# Nanobody replacements at the surface of a DUF6974 protein

The surface this nanobody covers combines a stretch of helix, neighbouring strands and a loop rich in hydrophobic side chains, with several arginines alongside. It belongs to a DUF6974 domain-containing protein from Pseudomonadota.

Target sequence: MDLQTFKQGTRLHPGWERGEEEGYMMSNTKPALINYTLETFANERDMHWHLSQWEKRKAEYYPKLKAAGLKKMTGTKVWNKKGEAALGWIFEYEDAESFKKCQEIFGAIAREEAEEVPVIRQAFRGIVFDEEIL

Starting nanobody: EVQLLESGGGEVQPGGSLRLSCAASGFTFSSYWMSWYRQAPGKQREWVSVITPKGKSNYAESVKGRFTISRDNAKNTLYLQMSSLRAEDTAVYYCARIDQAYNAEENISWGQGTLVTVKP

Predicted structure:
């Protein structure tokens, strides 16, 4: 995806045009990265067990994730797909480097734990190009 | 160096059965979640089943009750027993190693695939 840039409305020298090639990054804030993960379970019992295990681990892992650059974590219970046991997770990172650091932390958690339920995960990652707080 | 080699595909009549195998090497098989995916002609690859290191499993609704995933950790082998096969099960079936981390970029390692054809 191409990085969005905008020109400042300056009347200064042609150096502005030369700087556009290098300066596409100079006037832009690094985009925040958001990860969307859907977790699908075989049944409600497995989903609730999974949530209960995460609740026990939160106090240990949230400080580590915050220090690595996770800004916000939102969990949702999917409610409009009858018969499906699913959770949606939104993770907001400072930048791509923070995402990578947090990936290592999540990886360690997954490898250390005896998995208890066979969850299916699908994840998508997007660079924020627009955000509006109304 | 992860290697996943599927076998057992072939042609089968509707209602028939096949057993797919996946020989795994280059990693500690017993520590990883393993999965089967499939890709029918003209469609996106879709998830079929998953099995945890301890043998708990989950299935896509379209195959529940007809397919059984299993693993032999001593032989580093993943299996998919398919029964009551239907025309819509015709696809290339892929063995997959899944890295199960919360919010992690999924590093799915894929096998080369084995073709299952259900003839009318």
């Amino acid at each position: 995806m191409d990085l969005q840039t905008f020109k400042q409305g300056t009347r200064l020298h042609p150096g502005w045009e030369r700087g556009e090639e290098e300066g596409y990054m100079m006037s832009n804030t690094k985009p925040a990265l958001i990860n969307y993960t859907l977790e699908t379970f075989a049944n409600e019992r497995d989903m609730h067990w999974h949530l209960s295990q995460w609740e026990k681990r939160k106090a240990e892992y949230y400080p580590k994730l915050k220090a690595a650059g996770l800004k916000k974590m939102t969990g949702t219970k999917v409610w409009n797909k009858k018969g499906e046991a699913a959770l949606g997770w939104i993770f907001e990172y400072e930048d791509a480097e923070s995402f990578k650091k947090c990936q290592e932390i999540f990886g360690a958690i997954a490898r250390e734990e005896a998995e208890e339920v066979p969850v299916i995960r699908q994840a998508f990652r997007g660079i924020v190009f627009d955000e509006e707080i109304l | 160096e992860v290697q996943l080699l599927e076998s057992g595909g072939g042609e089968v009549q509707p209602g028939g059965s096949l057993r797919l195998s996946c020989a795994a090497s280059g990693f500690t098989f017993s520590s990883y979640w393993m999965s089967w995916y499939r890709q029918a002609p003209g469609k996106q690859r879709e998830w079929v089943s998953v099995i945890t290191p301890k043998g708990k499993s989950n299935y896509a609704e379209s195959v529940k009750g007809r397919f059984t995933i299993s693993r032999d950790n001593a032989k580093n082998t993943l299996y998919l027993q398919m029964s009551s096969l239907r025309a819509e099960d015709t696809a290339v079936y892929y063995c997959a190693r899944i890295d199960q981390a919360y919010n992690a970029e999924e590093n799915i390692s894929w096998g080369q695939g084995t073709l299952v054809t259900v003839k009318p």

Nothing here is measured: the structures are predicted, and each effect on binding reflects how a model rates the interface. Numbering runs sequentially along each chain, without an antibody scheme. Each mutant is made from, and compared with, the best design so far, called the incumbent.

## K to F at position 56

This CDR2 replacement is predicted to be deleterious. The original lysine rests against P118 in the target's loop, whereas the phenylalanine mutant cannot be placed reliably. Aromatic rings often pair well with proline, but having one nearby is evidently not enough, and K56 stays.

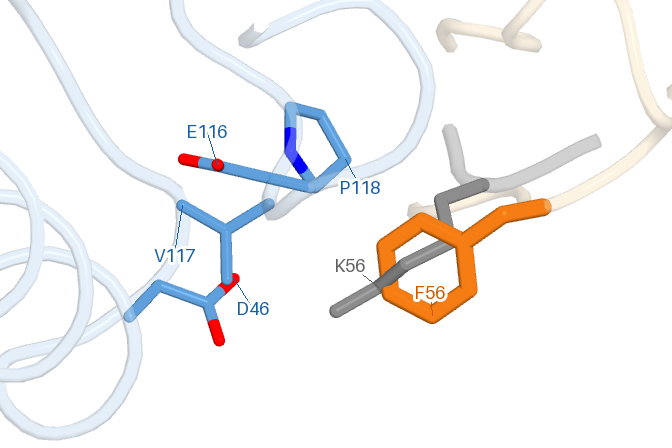
K to F at position 56, with the old side chain in gray, the new one in orange, and target residues D46, E116, V117 and P118 in blue. Only one of the repeated predictions is pictured each time, with dashes for its possible hydrogen bonds; the text goes by what most predictions agree on, which may be fewer bonds.

## S to R at position 57

Arginine at the next CDR2 position scores below the incumbent. The serine only grazes target P118, and the mutant has no trustworthy binding geometry. A long, charged side chain may be hard to accommodate here, though so faint a contact explains little.

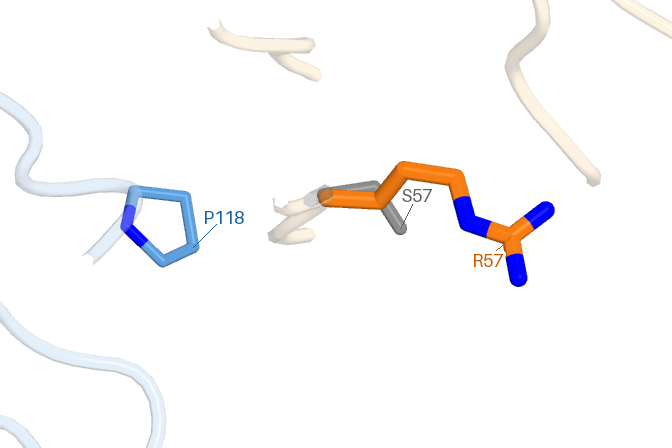
S to R at position 57 near target P118, with the mutant laid onto the earlier design's pose.

## A to K at position 104

The calculation disfavors lysine at this CDR3 position. Alanine makes glancing contact with target Q103 and R125, and with lysine the nanobody's placement becomes uncertain. One plausible cause is the positive charge brought close to a target arginine.

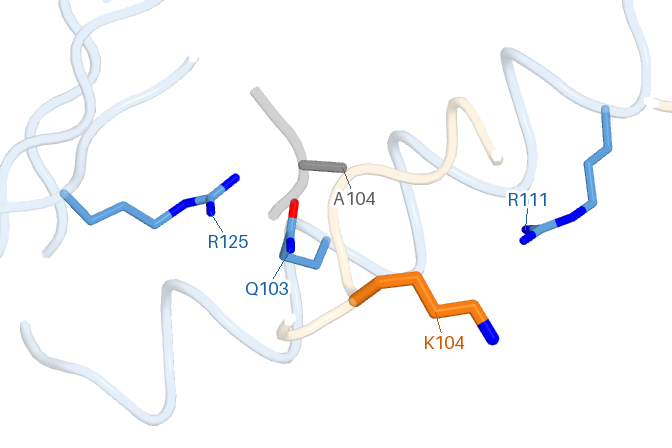
A to K at position 104 with target Q103, R111 and R125, the mutant overlaid on the earlier pose.

## A to Y at position 104

Tyrosine at the same position is predicted to be beneficial, and this mutant becomes the incumbent. Where alanine hardly reached the target, the ring lies against target strand residues R121 and A123. The nanobody shifts and gives up the hydrogen bonds from its Q100 to target R121 and from its N103 to target N35. A broad, uncharged ring can cover both an arginine side chain and an alanine methyl group, which probably outweighs those losses.

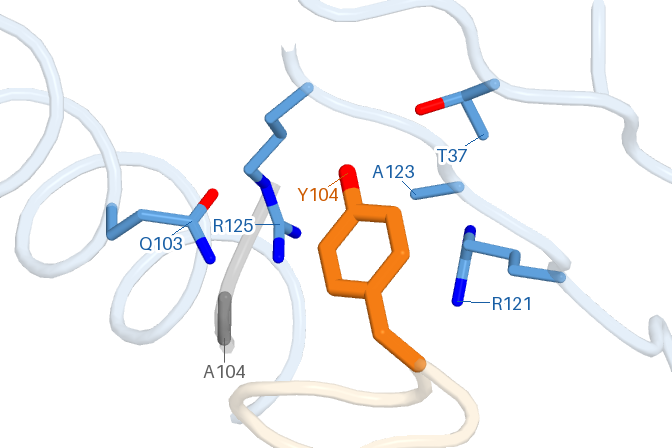
A to Y at position 104 with target T37, Q103, R121, A123 and R125, the old binder laid onto the new pose.

## W to A at position 33

Trimming this CDR1 tryptophan to alanine is expected to reduce affinity. The indole covers target P118 and V119, while alanine keeps no consistent contact. Binder N58 also loses its hydrogen bond to the P118 backbone. Binder K56 gains a bond to the backbone of target E116, and binder Q100 meets target A114, but these apparently cannot replace the large hydrophobic surface.

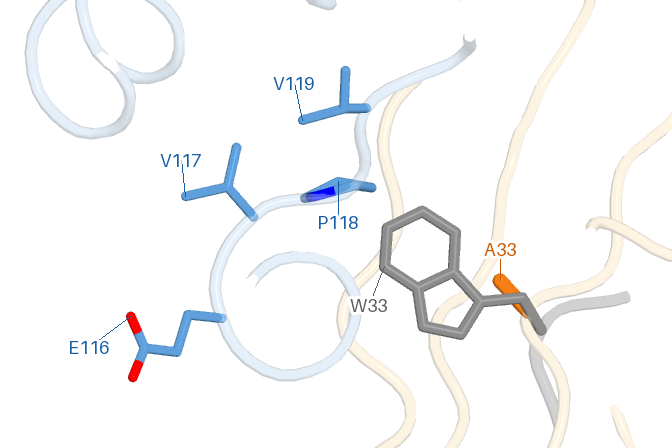
W to A at position 33 beside target E116, V117, P118 and V119.

## E to I at position 106

With isoleucine at this CDR3 position, the mutant scores far below the incumbent. The glutamate forms a salt bridge with target R125, and the mutant yields no dependable model of the complex. Isoleucine offers an arginine neither a countercharge nor a hydrogen bond, so the ion pair looks like an important anchor.

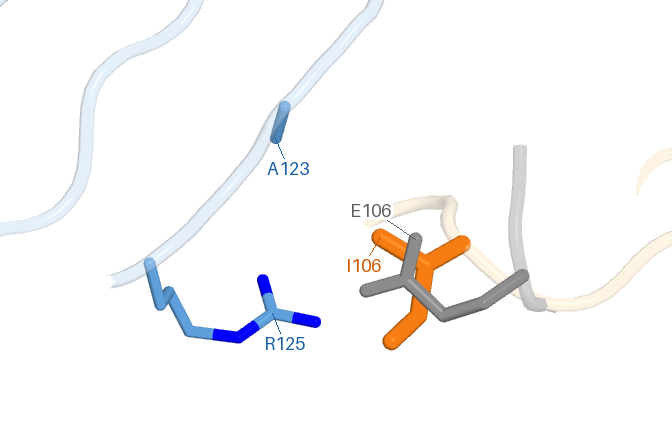
E to I at position 106 near target A123 and R125.

## T to Y at position 52

This CDR2 replacement is predicted to be strongly deleterious. Threonine sits against target P118, and with tyrosine no convincing bound arrangement emerges. Binder W33, K56 and N58 also gather around that proline, so there may be no room for another ring.

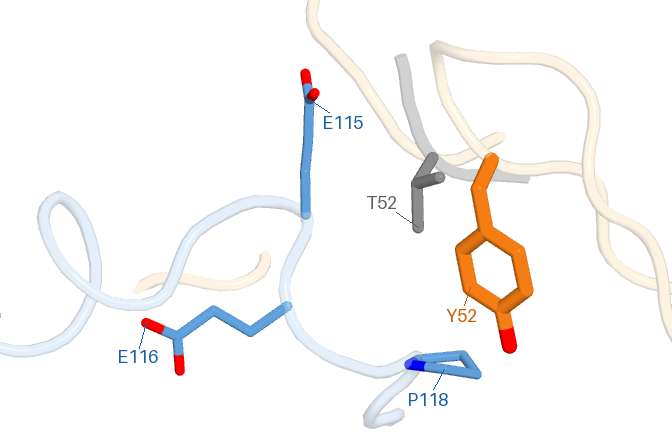
T to Y at position 52 near target E115, E116 and P118.

## N to M at position 58

Methionine at this CDR2 position is expected to enhance affinity, and it joins Y104 in the incumbent. Asparagine hydrogen-bonds to the backbone of target T40 and P118 and touches A42 and P118. Methionine gives up those bonds but reaches across T40, F41 and A42 on one target segment and P118, V119 and I120 on the other. A flexible, nonpolar chain seems to fill this junction better than a short amide does.

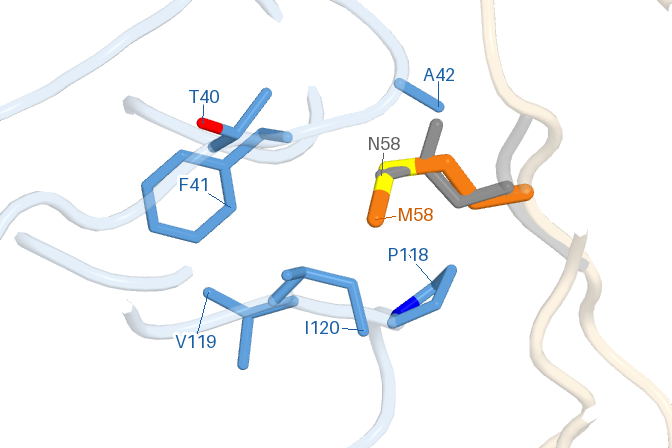
N to M at position 58 among target T40, F41, A42, P118, V119 and I120.

## N to M at position 103

The same replacement in CDR3 is predicted to be neutral, so the incumbent keeps N103. In the current pose, the asparagine hydrogen-bonds to the backbone of target V119. Methionine makes a nonpolar contact with that valine instead, while binder Y104 loses contact with target R121. The gains and losses appear to cancel.

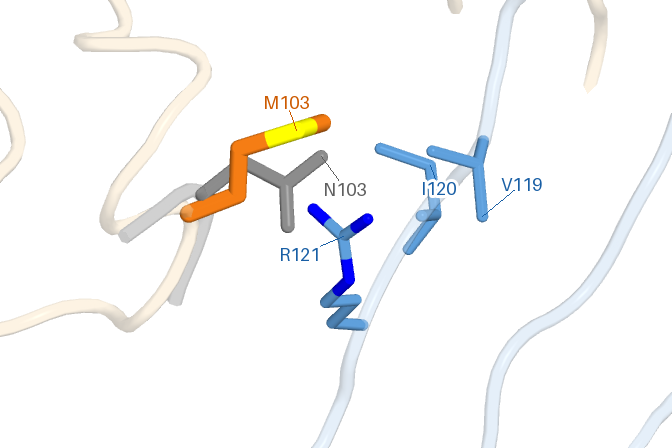
N to M at position 103 beside target V119, I120 and R121.

## Y to Q at position 104

Glutamine in place of the tyrosine is disfavored by the calculation. The ring contacts target T37, R121 and A123, whereas glutamine finds no lasting partner. The nanobody moves, bringing its W33 against target V117 and its E105 against target Q122, without making up the difference. Taken with alanine and lysine, this suggests that the strand surface rewards a broad ring more than side-chain length alone.

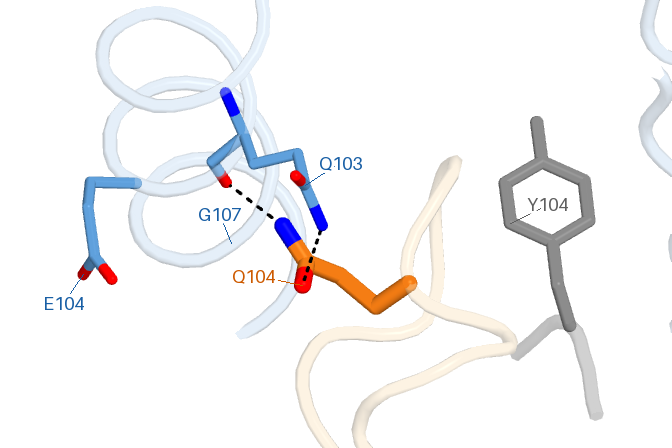
Y to Q at position 104 with target Q103, E104 and G107, the old binder superimposed on the new pose.

## P to K at position 53

Lysine at this CDR2 position scores above the incumbent and is carried forward with M58 and Y104. Neither proline nor lysine touches the target consistently, so direct contacts do not explain the result. Elsewhere, binder Q100 gains a hydrogen bond to the backbone of target A110. Removing proline's backbone constraint might let the binding loops settle differently, but that is conjecture.

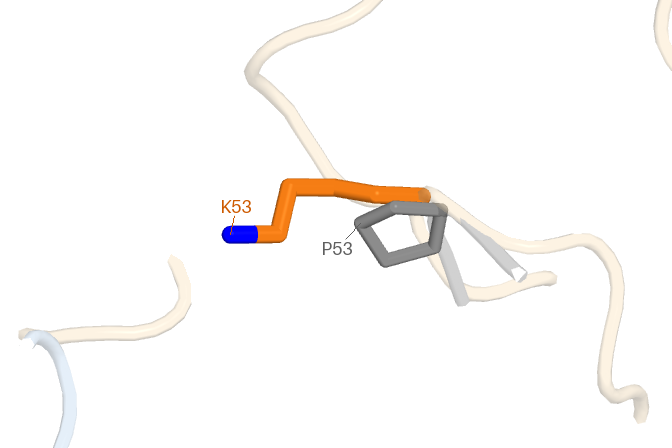
P to K at position 53, with no target residue close enough to be drawn.

## Q to H at position 100

This CDR3 replacement is expected to reduce affinity. Glutamine's hydrogen bond to the backbone of target A110, in the helix, gives way to a backbone-mediated bond between histidine and target R121. Binder A101 also loses contact with target R111, and binder Y104 with R121. The stiffer ring may disturb how CDR3 spans the helix and strand.

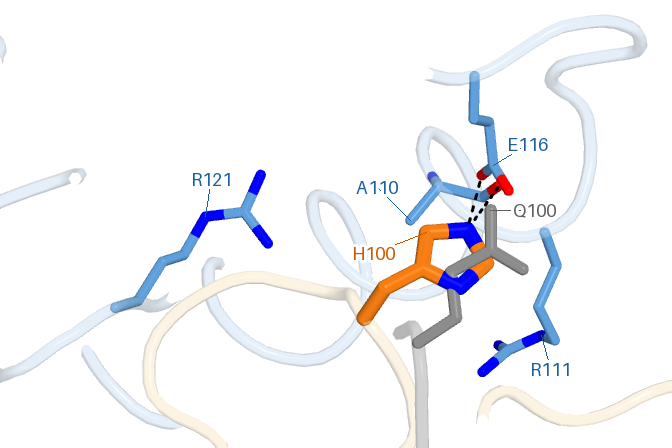
Q to H at position 100 with target A110, R111, E116 and R121.

## M to I at position 58

The calculation strongly disfavors isoleucine here. It retains methionine's contacts with target A42, P118 and V119 but misses the strand residues T40, F41 and I120. The salt bridge from binder D99 to target R111 disappears too. Both side chains are hydrophobic, so shape is the likely difference: isoleucine is shorter and branches next to the backbone.

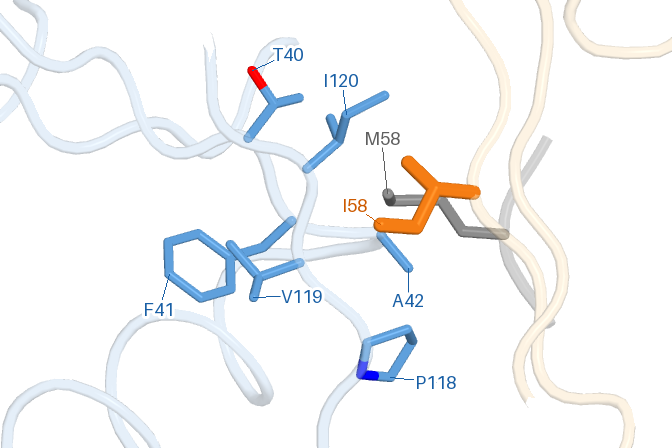
M to I at position 58 among target T40, F41, A42, P118, V119 and I120.

## E to Q at position 106

Swapping the glutamate for its amide is predicted to be deleterious. The salt bridge to target R125 goes and the pose changes, with glutamine bonding to the backbone of target V119 and R121 and resting against I120 and R121. Binder residues 103 to 105 pick up new contacts, but D99, Q100 and A101 lose their links to target helix residues R111, A110 and G107, respectively. Because glutamine is nearly the same size as glutamate, this result and the isoleucine mutant both point to the negative charge.

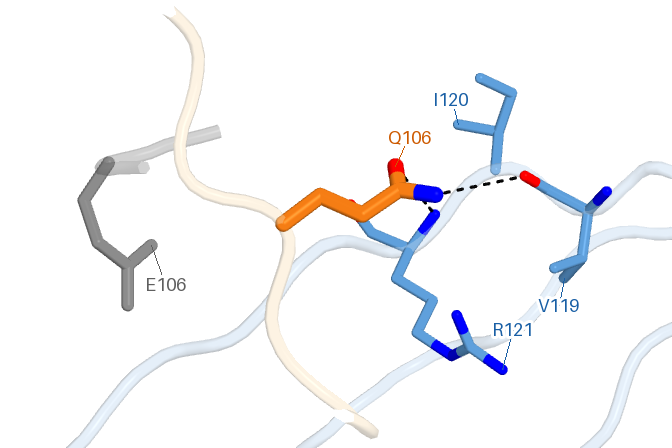
E to Q at position 106 with target V119, I120 and R121, the old binder laid onto the new pose.

## W to I at position 33

Isoleucine in this CDR1 position scores below the incumbent. Tryptophan now spans target E116, P118 and V119, of which isoleucine keeps only E116. As the nanobody repositions, its T52 meets target V117 and its K53 bonds to the backbone of target A110 and R111, while Q100, A101 and N103 in CDR3 each lose an interaction. Like alanine, isoleucine seems too small to cover the loop.

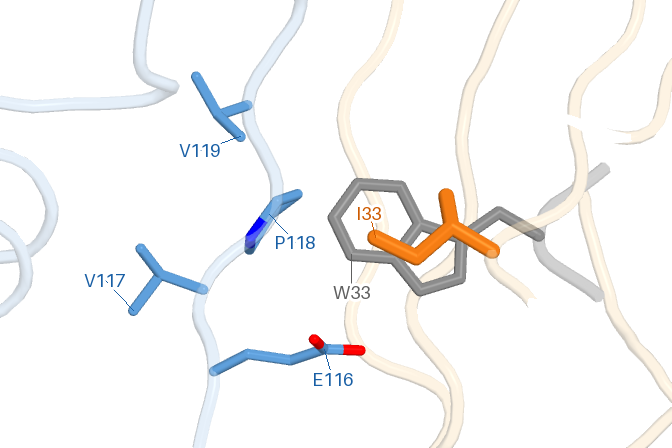
W to I at position 33 with target E116, V117, P118 and V119, the old binder overlaid on the new pose.

## A to L at position 101

Enlarging this CDR3 alanine to leucine is expected to reduce affinity. Alanine nestles against G107 and R111 on the target helix, while leucine touches only G107. The larger group thus reaches less of the helix, which suggests a close fit better suited to a methyl group.

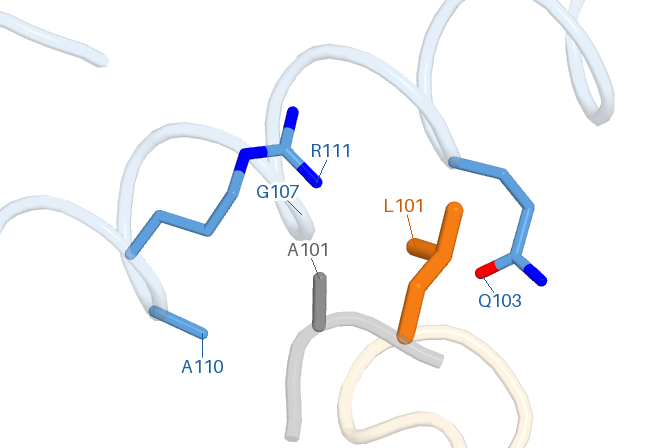
A to L at position 101 near target Q103, G107, A110 and R111.

## Y to T at position 102

Threonine at the neighbouring CDR3 position is disfavored by the calculation, and Y102 stays. Tyrosine only brushes target Q103, E104 and R111, and threonine keeps a marginal contact with Q103. Such light contacts do not explain the outcome, although the ring might help shape CDR3.

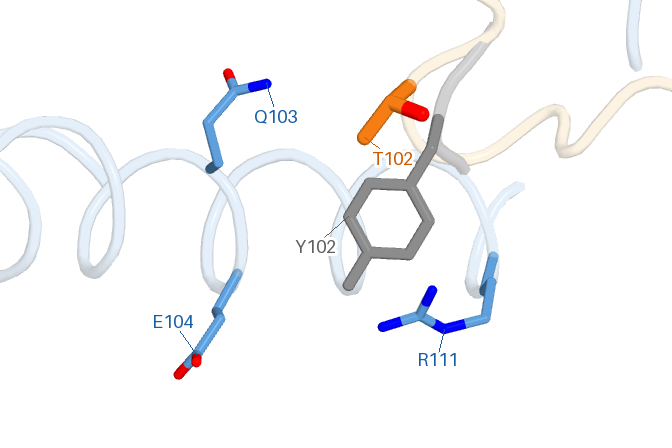
Y to T at position 102 near target Q103, E104 and R111.

## The design with K53, M58 and Y104

The best design of the series combines P to K at position 53, N to M at position 58 and A to Y at position 104. It scores far above the starting nanobody, and its interface is predicted with confidence.

Final sequence: EVQLLESGGGEVQPGGSLRLSCAASGFTFSSYWMSWYRQAPGKQREWVSVITKKGKSMYAESVKGRFTISRDNAKNTLYLQMSSLRAEDTAVYYCARIDQAYNYEENISWGQGTLVTVKP

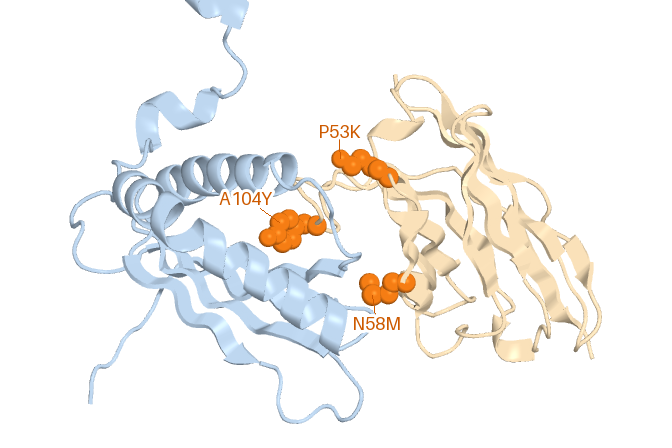
The whole final complex, with the target in pale blue, the binder in pale orange and the side chains that differ from the start as orange spheres.

## What this target wants from a binder

The predictions favor well-fitted hydrophobic cover over target P118, V119 and I120. On the binder, that means a large aromatic at position 33, a compact threonine at 52 and a long, unbranched methionine at 58 that also reaches target T40 to A42. Binder W47 and V50 contact target I120, though neither is varied here.

In CDR3, the calculations prefer tyrosine at 104 against target R121 and A123, and a negative charge at 106 opposite target R125. Along the target helix they favor glutamine at binder position 100 and a small residue at 101, beside the untested salt bridge from binder D99 to target R111. Binder position 103 accepts either asparagine or methionine. Lysine over proline at 53 and tyrosine over threonine at 102 are preferred for reasons the contacts leave open.

The largest predicted penalties come from tyrosine at binder position 52 and isoleucine at 58 or 106. The calculations also argue against shrinking W33, neutralizing E106, or introducing phenylalanine at 56, arginine at 57, histidine at 100, leucine at 101, or lysine or glutamine at 104.